Side-chain substitutions in an antibody Fv modelled against fumarylacetoacetase

The target is a metazoan fumarylacetoacetase, possibly a single domain of it: MSFISIPKNCHFSYQNLPYGIFCSPNNLKPRPGVAIGNHVLDLSVIKHLFQGPLMKNVQDVFSEETLNRFMSLGKDCWHEARKTLKSLLSADNPILRDDVTLRSKAFVPLDTVTMHLPAKLVYK

The starting Fv, with heavy (H:) and light (L:) chains each numbered sequentially, is: VH: QVQLQQSGPELEKPGASVKISCKASGYDLDDAIINWVKQSHGKSLEWIGLIVLFLSLTSYNQKFRGKATLTVDKSSSTAYMDLLSLTSEDSAVYFCARINYDKRRDHYWGSGTPVTVSS VL: DIELTQSPAIMSASPGEKVTMTCSASSSVNYVHWYQQKSGTSPKRWIYDTSNLDSGVPGRFSGSGSGNSYSLTISSVEAEDDATYYCQQIFSSPKTFGSGTKVEIK

Folding the sequences together gives this model.
Amino acid sequence: MSFISIPKNCHFSYQNLPYGIFCSPNNLKPRPGVAIGNHVLDLSVIKHLFQGPLMKNVQDVFSEETLNRFMSLGKDCWHEARKTLKSLLSADNPILRDDVTLRSKAFVPLDTVTMHLPAKLVYK
Amino acid sequence: QVQLQQSGPELEKPGASVKISCKASGYDLDDAIINWVKQSHGKSLEWIGLIVLFLSLTSYNQKFRGKATLTVDKSSSTAYMDLLSLTSEDSAVYFCARINYDKRRDHYWGSGTPVTVSS
Amino acid sequence: DIELTQSPAIMSASPGEKVTMTCSASSSVNYVHWYQQKSGTSPKRWIYDTSNLDSGVPGRFSGSGSGNSYSLTISSVEAEDDATYYCQQIFSSPKTFGSGTKVEIK
Repeated sequence: MSFISIPKNCHFSYQNLPYGIFCSPNNLKPRPGVAIGNHVLDLSVIKHLFQGPLMKNVQDVFSEETLNRFMSLGKDCWHEARKTLKSLLSADNPILRDDVTLRSKAFVPLDTVTMHLPAKLVYK
Repeated sequence: QVQLQQSGPELEKPGASVKISCKASGYDLDDAIINWVKQSHGKSLEWIGLIVLFLSLTSYNQKFRGKATLTVDKSSSTAYMDLLSLTSEDSAVYFCARINYDKRRDHYWGSGTPVTVSS
Repeated sequence: DIELTQSPAIMSASPGEKVTMTCSASSSVNYVHWYQQKSGTSPKRWIYDTSNLDSGVPGRFSGSGSGNSYSLTISSVEAEDDATYYCQQIFSSPKTFGSGTKVEIK
């Protein structure tokens, strides 16, 4: 269960977390995000929280304008990044949930952005 | 069944420090969040804080900042809590509790570590 | 901090009786967890997300509530239900526990 509210019939569930590239009205730089509920989680804002052993030294993939370098890191990195996101979005984890300033910067309403979901990662 | 092994009872003097360990036997703890809880003299339970094991990220109850420090040794899958500058008010049983952030039904407690601070 | 007030603090019941205990939050939370603790042992999570029974919990237990008012009910108590029950909120940091309801079975 996530602390983010998921509307009925929404494809962007806590179990899905599709990656994409988005721009927002307040920041036109294309950047990586994940869709959850009615929001995009801006990965460039929270990249410093990717502290697992594989991702901690390559967090800058989330500052790029494409997902190309992230995709090239391979399945082990994708699995760790997904575990990090699942942990940070969990209702049991106050680290992102209760950081009011970070949360307000990181979550952008989906209906205000232009987003492309070019990559579908296979988790296995 | 997964079970959390905690270090044994501690008897200390005021001003001392203790380090309590919490180790899971069994499989990989990468999905684990370890919570720490204090229970004084049959009183209610107080949440001290937590650590997300694979990230080593922590969150503390402000009441315990400066009193408790949470760490992890990933190579041994052991979480630790250091209690500093002990007073008689720190006498309690200290529990670790593991939750899985992805599987809501996975919830396990350690057996508890009694700490007694003598005057 | 969100304070959880449990009532009653202590209750006695005979086997077969229905008992209900309450948990009142100082501000609205989305759900609570319930823990059972027997004397000399660790707490066990008993009910999660207000109403879901944890693994191995007898069907005589139920939980309900919303907002700032929650309850745990035992439809027909048994001797093994002799314990202290705690509610917990995780909605806001710090996570907090209620004061507990001690259930004594004669």

All structures and changes in binding described here are computed from predicted interfaces, not measured.

1. H:L50→F with H:L55→I is predicted to be strongly deleterious. In the reference, the starting Fv, these CDR-H2 leucines lie against the target (whose residues carry no prefix), H:L50 on P94 and H:L55 on Q51 and T84. The mutant cannot be placed reliably. Both substitutions keep hydrophobic character, so the larger ring or the shifted branch point may be a poor fit.

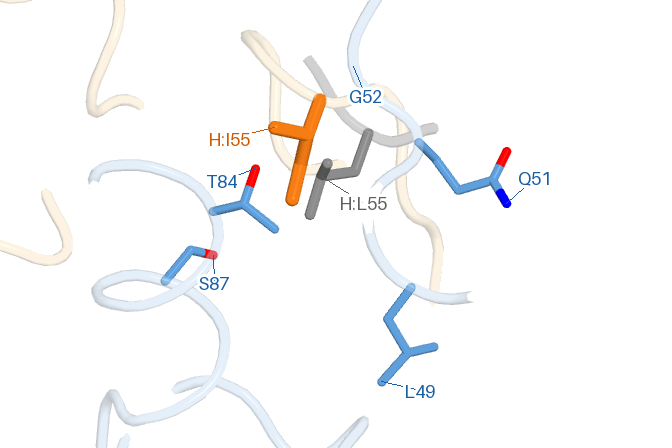
H:L55→I near target Q51, G52 and T84, with the old side chain gray, the new one orange and target residues blue. These views use one predicted model apiece and draw its polar contacts as dashes; the text follows the consensus of the predictions, so the two can differ.

2. H:L50→H with H:V52→T gives a much poorer predicted binder. H:L50 covers P94 in the reference, while H:V52 only grazes S87, N93 and I95. No dependable complex emerges for the mutant. Burying polar groups without partners is costly, which may explain the result.

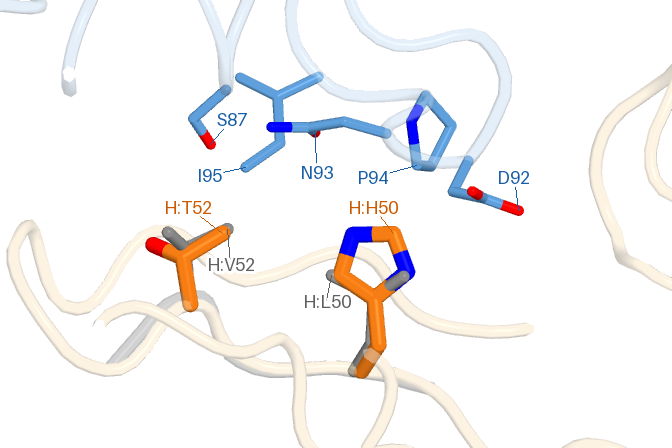
H:L50→H and H:V52→T laid onto the reference pose, near target S87, N93, P94 and I95.

3. With H:S59→E and L:I90→V, the modelled interface deteriorates. L:I90 in CDR-L3 normally rests on D92 and hydrogen-bonds through its backbone to R97, and H:S59 brushes P94 and I95. The mutant docks differently: L:V90 bonds to N68, and H:E59 lightly meets I21, L67, N68 and M71. These replacement contacts appear to be an inadequate exchange for the original site.

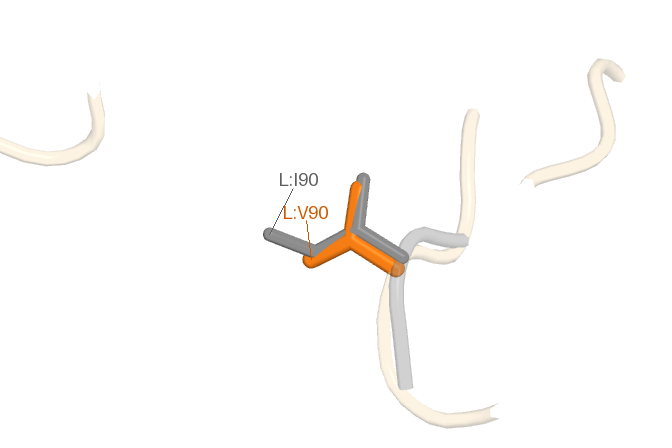
L:I90→V with the old binder laid onto the new pose, where no target residue is close enough to draw.

4. L:D49→G with L:I90→L is predicted to be highly deleterious. L:D49 in CDR-L2 has only marginal contact with M1, whereas L:I90 engages D92 and R97. The mutant's binding mode is uncertain. Glycine may loosen its loop, or leucine may fit against D92 less well than its β-branched isomer.

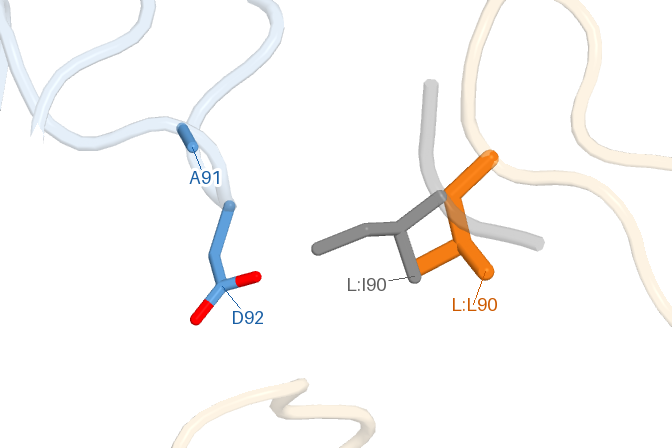
L:I90→L beside target A91 and D92.

5. H:F54→S alone makes a far poorer predicted binder. The CDR-H2 phenylalanine spans G52 and the helical residues K83 and T84, while serine scarcely reaches G52. A new salt bridge between H:D31 and K83 fails to compensate. The broad nonpolar face of the ring evidently supplies packing that a small hydroxyl side chain cannot.

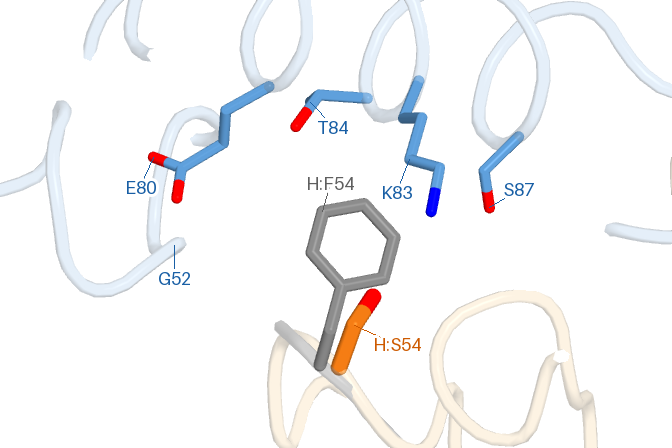
H:F54→S among target G52, E80, K83, T84 and S87.

6. H:I99→V is predicted to be beneficial, and the mutant becomes the reference. This CDR-H3 position sits against D92 both before and after, and nearby H:Y101 gains packing on K83. Removing one carbon while keeping the β-branch may let the loop settle closer to the target helix.

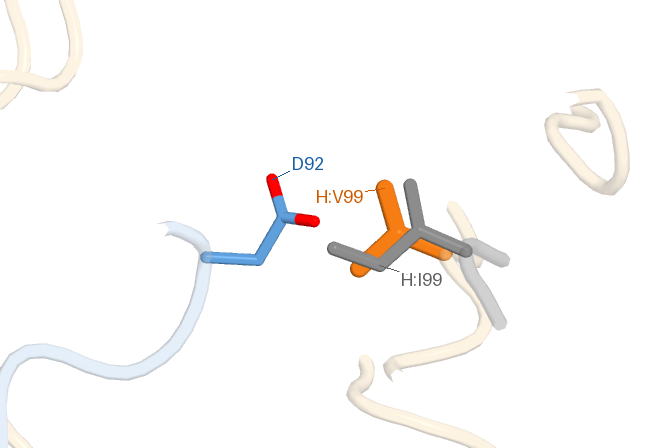
H:I99→V next to target D92.

7. The modelled interface deteriorates sharply with H:F54→W and H:Y101→Q. In the current reference, H:F54 lies on G52, P53 and E80. H:Y101 lies along K83, K86 and S87 and hydrogen-bonds to the K83 backbone. The mutant has no trustworthy placement. Tryptophan may be too bulky, and glutamine lacks a ring to cover the aliphatic stems of the lysines; either could be responsible.

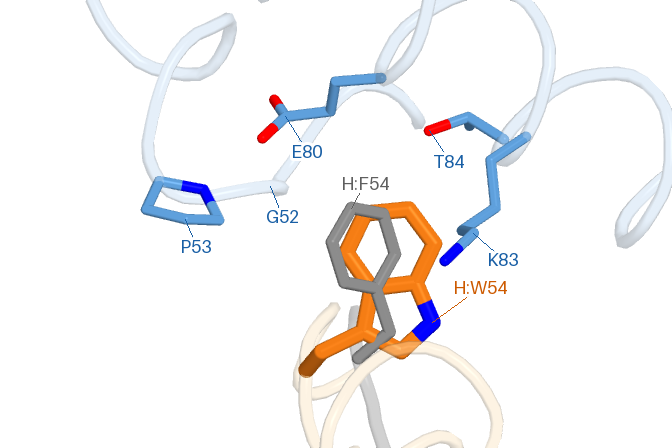
H:F54→W near target G52, P53, E80, K83 and T84.

8. L:D49→L with L:I90→L yields a much poorer predicted binder. The reference contacts, faint with M1 and closer with D92 and R97, give way to an unresolved pose. Leucine at L:90 is shared with mutant 4, which casts suspicion on it, but both mutants also remove the L:D49 carboxylate.

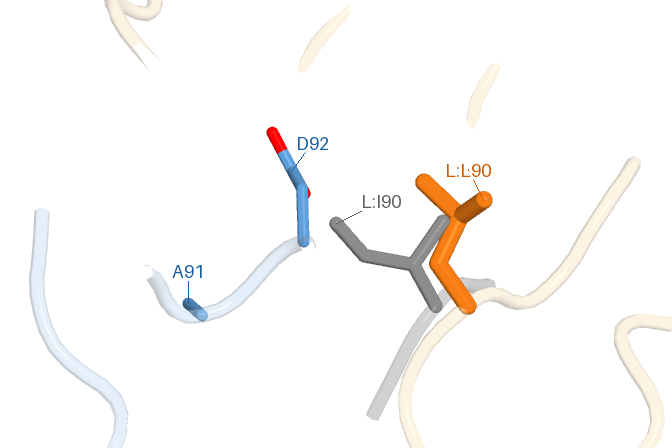
L:I90→L with neighbouring target residues A91 and D92.

9. With H:L55→N and H:Y101→F, the modelled interface improves, and both are carried forward. H:N55 keeps Q51 but leaves T84. H:F101 loses the hydrogen bond to K83, retains the packing on K83, K86 and S87, and gains a backbone hydrogen bond to Y14. Elsewhere, H:L57 shifts from I95 to Q51, and a hydrogen bond between L:S93 and D98 disappears. The ring at H:101 seems to matter more than its hydroxyl, and asparagine is a plausible polar neighbour for Q51, although the gain cannot be assigned to either.

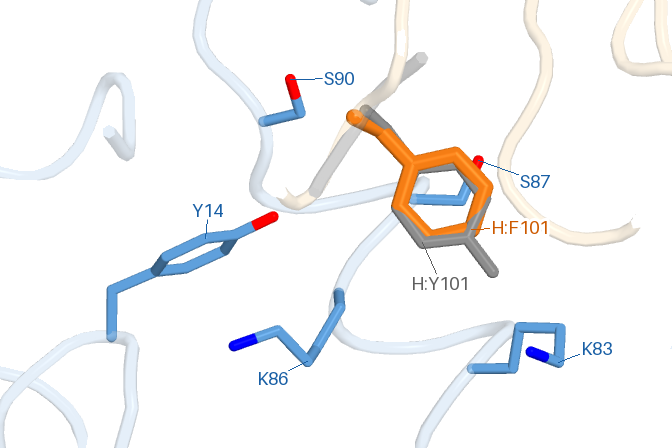
H:Y101→F against target Y14, K83, K86 and S87.

10. H:L57→I with H:S59→R is predicted to be strongly deleterious. H:I57 keeps Q51 and adds I95, and H:R59 rests on P94 as the serine does in the reference. The contacts do not explain the loss, though arginine brings bulk and charge to a nonpolar spot without forming a salt bridge.

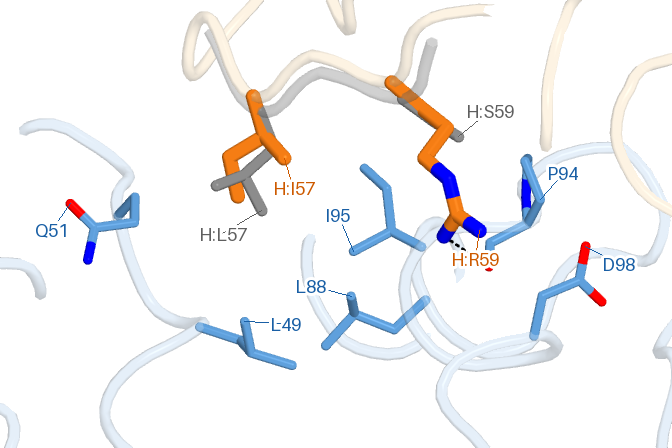
H:L57→I and H:S59→R near target Q51, P94, I95 and D98.

11. H:R104→E produces a far poorer predicted binder. The CDR-H3 arginine lies on M1 and forms a salt bridge with D92. Glutamate keeps the M1 contact and even hydrogen-bonds to its backbone, but brings a negative charge close to D92. The exchange of attraction for repulsion is the likely cause.

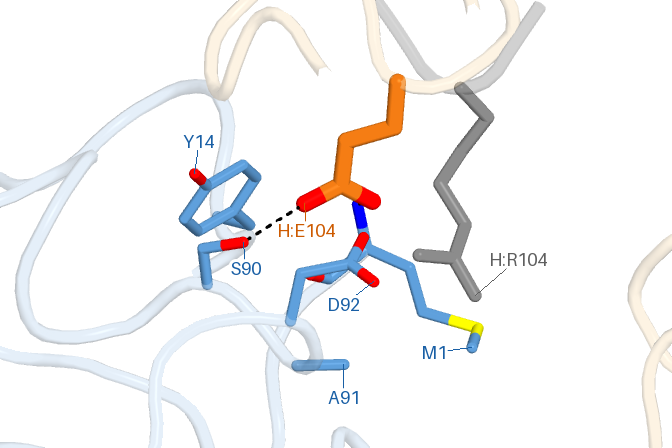
H:R104→E near target M1 and D92.

12. Under H:V99→R and L:I90→V, the modelled interface deteriorates severely. Both positions still touch D92, L:V90 keeps the backbone bond to R97, and H:R99 adds a salt bridge with D92. However, H:D102 loses its packing on K86 and H:R104 its packing on M1. A long arginine may crowd CDR-H3 while duplicating the charge of H:R104, though the shorter side chain at L:90 could also contribute.

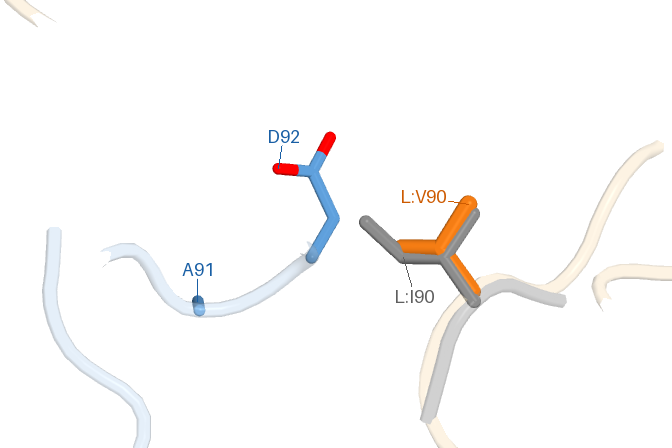
L:I90→V alongside target A91 and D92.

13. H:N55→W with H:S59→T is predicted to be highly deleterious. The reference has H:N55 on Q51 and H:S59 on P94, but the mutant finds no convincing orientation. Tryptophan is much the larger change and may not fit the space beside Q51.

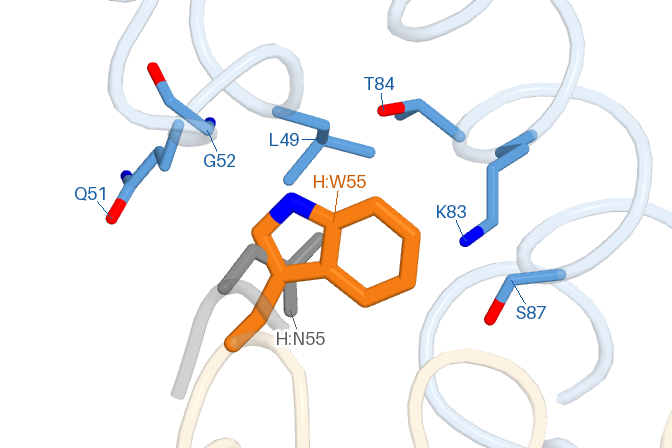
H:N55→W among target L49, Q51, G52 and T84.

14. H:D102→Y with L:S93→L is a much poorer predicted binder. In CDR-H3, H:D102 forms a salt bridge with K86 and a hydrogen bond to Q15; tyrosine merely leans on K86. In CDR-L3, L:L93 keeps the serine's packing and backbone bond to D98 and also reaches P94. The lost charge pair is the more evident liability, although a leucine beside acidic D98 may add to it.

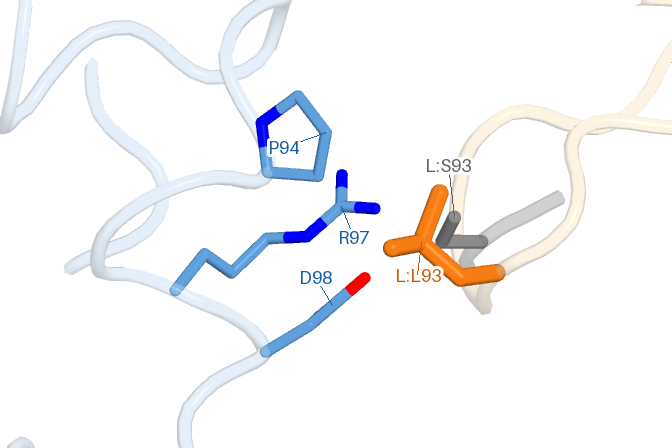
L:S93→L near target P94, R97 and D98.

15. H:S59→T with L:F91→Y is predicted to be neutral, so the reference stands. Threonine extends the P94 contact to I95. The CDR-L3 residue L:91 bonds to R97 through its backbone, which the added hydroxyl leaves intact. The apparent tolerance of H:T59 points further to tryptophan as the problem in mutant 13.

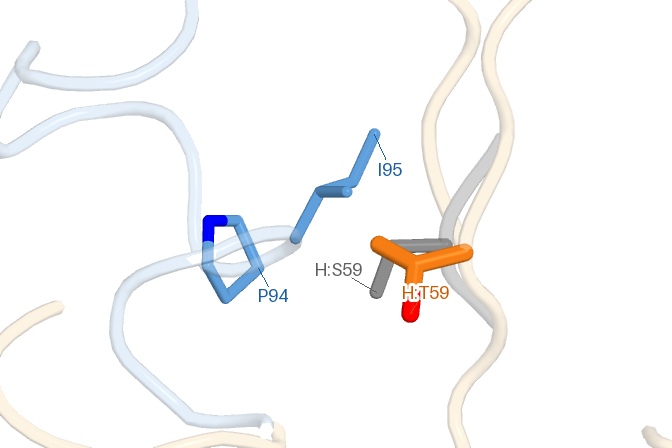
H:S59→T beside target P94 and I95.

16. H:I33→F with H:D102→E gives a better predicted binder, and both are kept. In CDR-H1, isoleucine only skims D92 and N93, whereas phenylalanine lies against S87, S90, D92 and N93. H:E102 preserves the salt bridge with K86 but gives up the packing on it and the bond to Q15. The ring plausibly fills unused space where the helix meets the following loop, although neither substitution is tested alone.

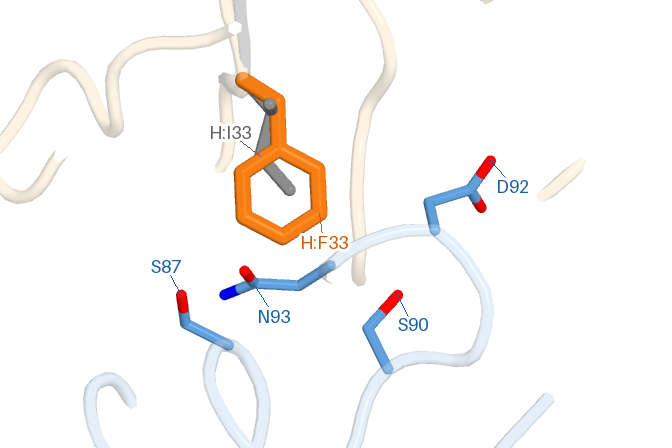
H:I33→F against target S87, S90, D92 and N93.

Mutant 16 is the best design overall, a far better predicted binder than the starting Fv, with a confidently modelled interface. It carries H:I33→F, H:L55→N, H:I99→V, H:Y101→F and H:D102→E, and its light chain is unchanged.

Its sequence is: VH: QVQLQQSGPELEKPGASVKISCKASGYDLDDAFINWVKQSHGKSLEWIGLIVLFNSLTSYNQKFRGKATLTVDKSSSTAYMDLLSLTSEDSAVYFCARVNFEKRRDHYWGSGTPVTVSS VL: DIELTQSPAIMSASPGEKVTMTCSASSSVNYVHWYQQKSGTSPKRWIYDTSNLDSGVPGRFSGSGSGNSYSLTISSVEAEDDATYYCQQIFSSPKTFGSGTKVEIK

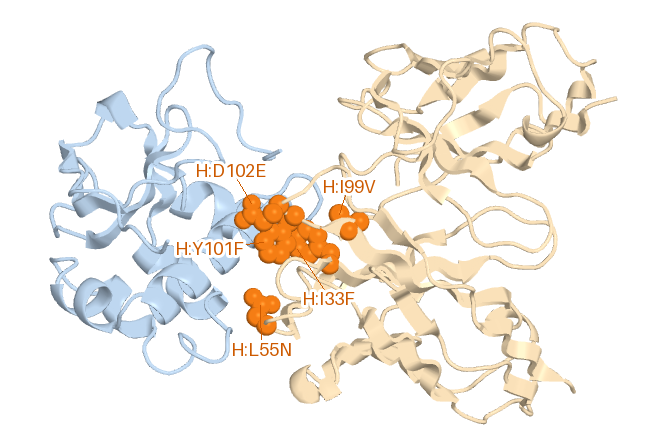
The whole final complex, with the target pale blue, the binder pale orange and side chains that differ from the start shown as orange spheres.

The predictions favor a binder that covers the target's K83–S87 helical face and S90–D98 loop with aromatic rings and complementary charges. Phenylalanine suits H:54 over K83 and T84, H:101 along K83, K86 and S87, and H:33 at the start of the loop. Acidic side chains at H:30 and H:102 pair with K83 and K86, and arginine at H:104 pairs with D92. Around D92, the favored aliphatic residues are valine at H:99 and isoleucine at L:90, while the CDR-L3 backbone holds R97 and D98. P94 accommodates leucine at H:50 and a small serine or threonine at H:59, and Q51 accommodates asparagine at H:55 and leucine at H:57.

The clearest things to avoid in these models are shrinking H:54 to serine and placing an acid at H:104. Paired substitutions argue less directly against tryptophan at H:54 or H:55, charge at H:59, arginine at H:99, loss of the ring at H:101 or the acid at H:102, and replacement of H:L50 or L:I90. An added salt bridge does not bring a predicted gain here when established packing is lost with it.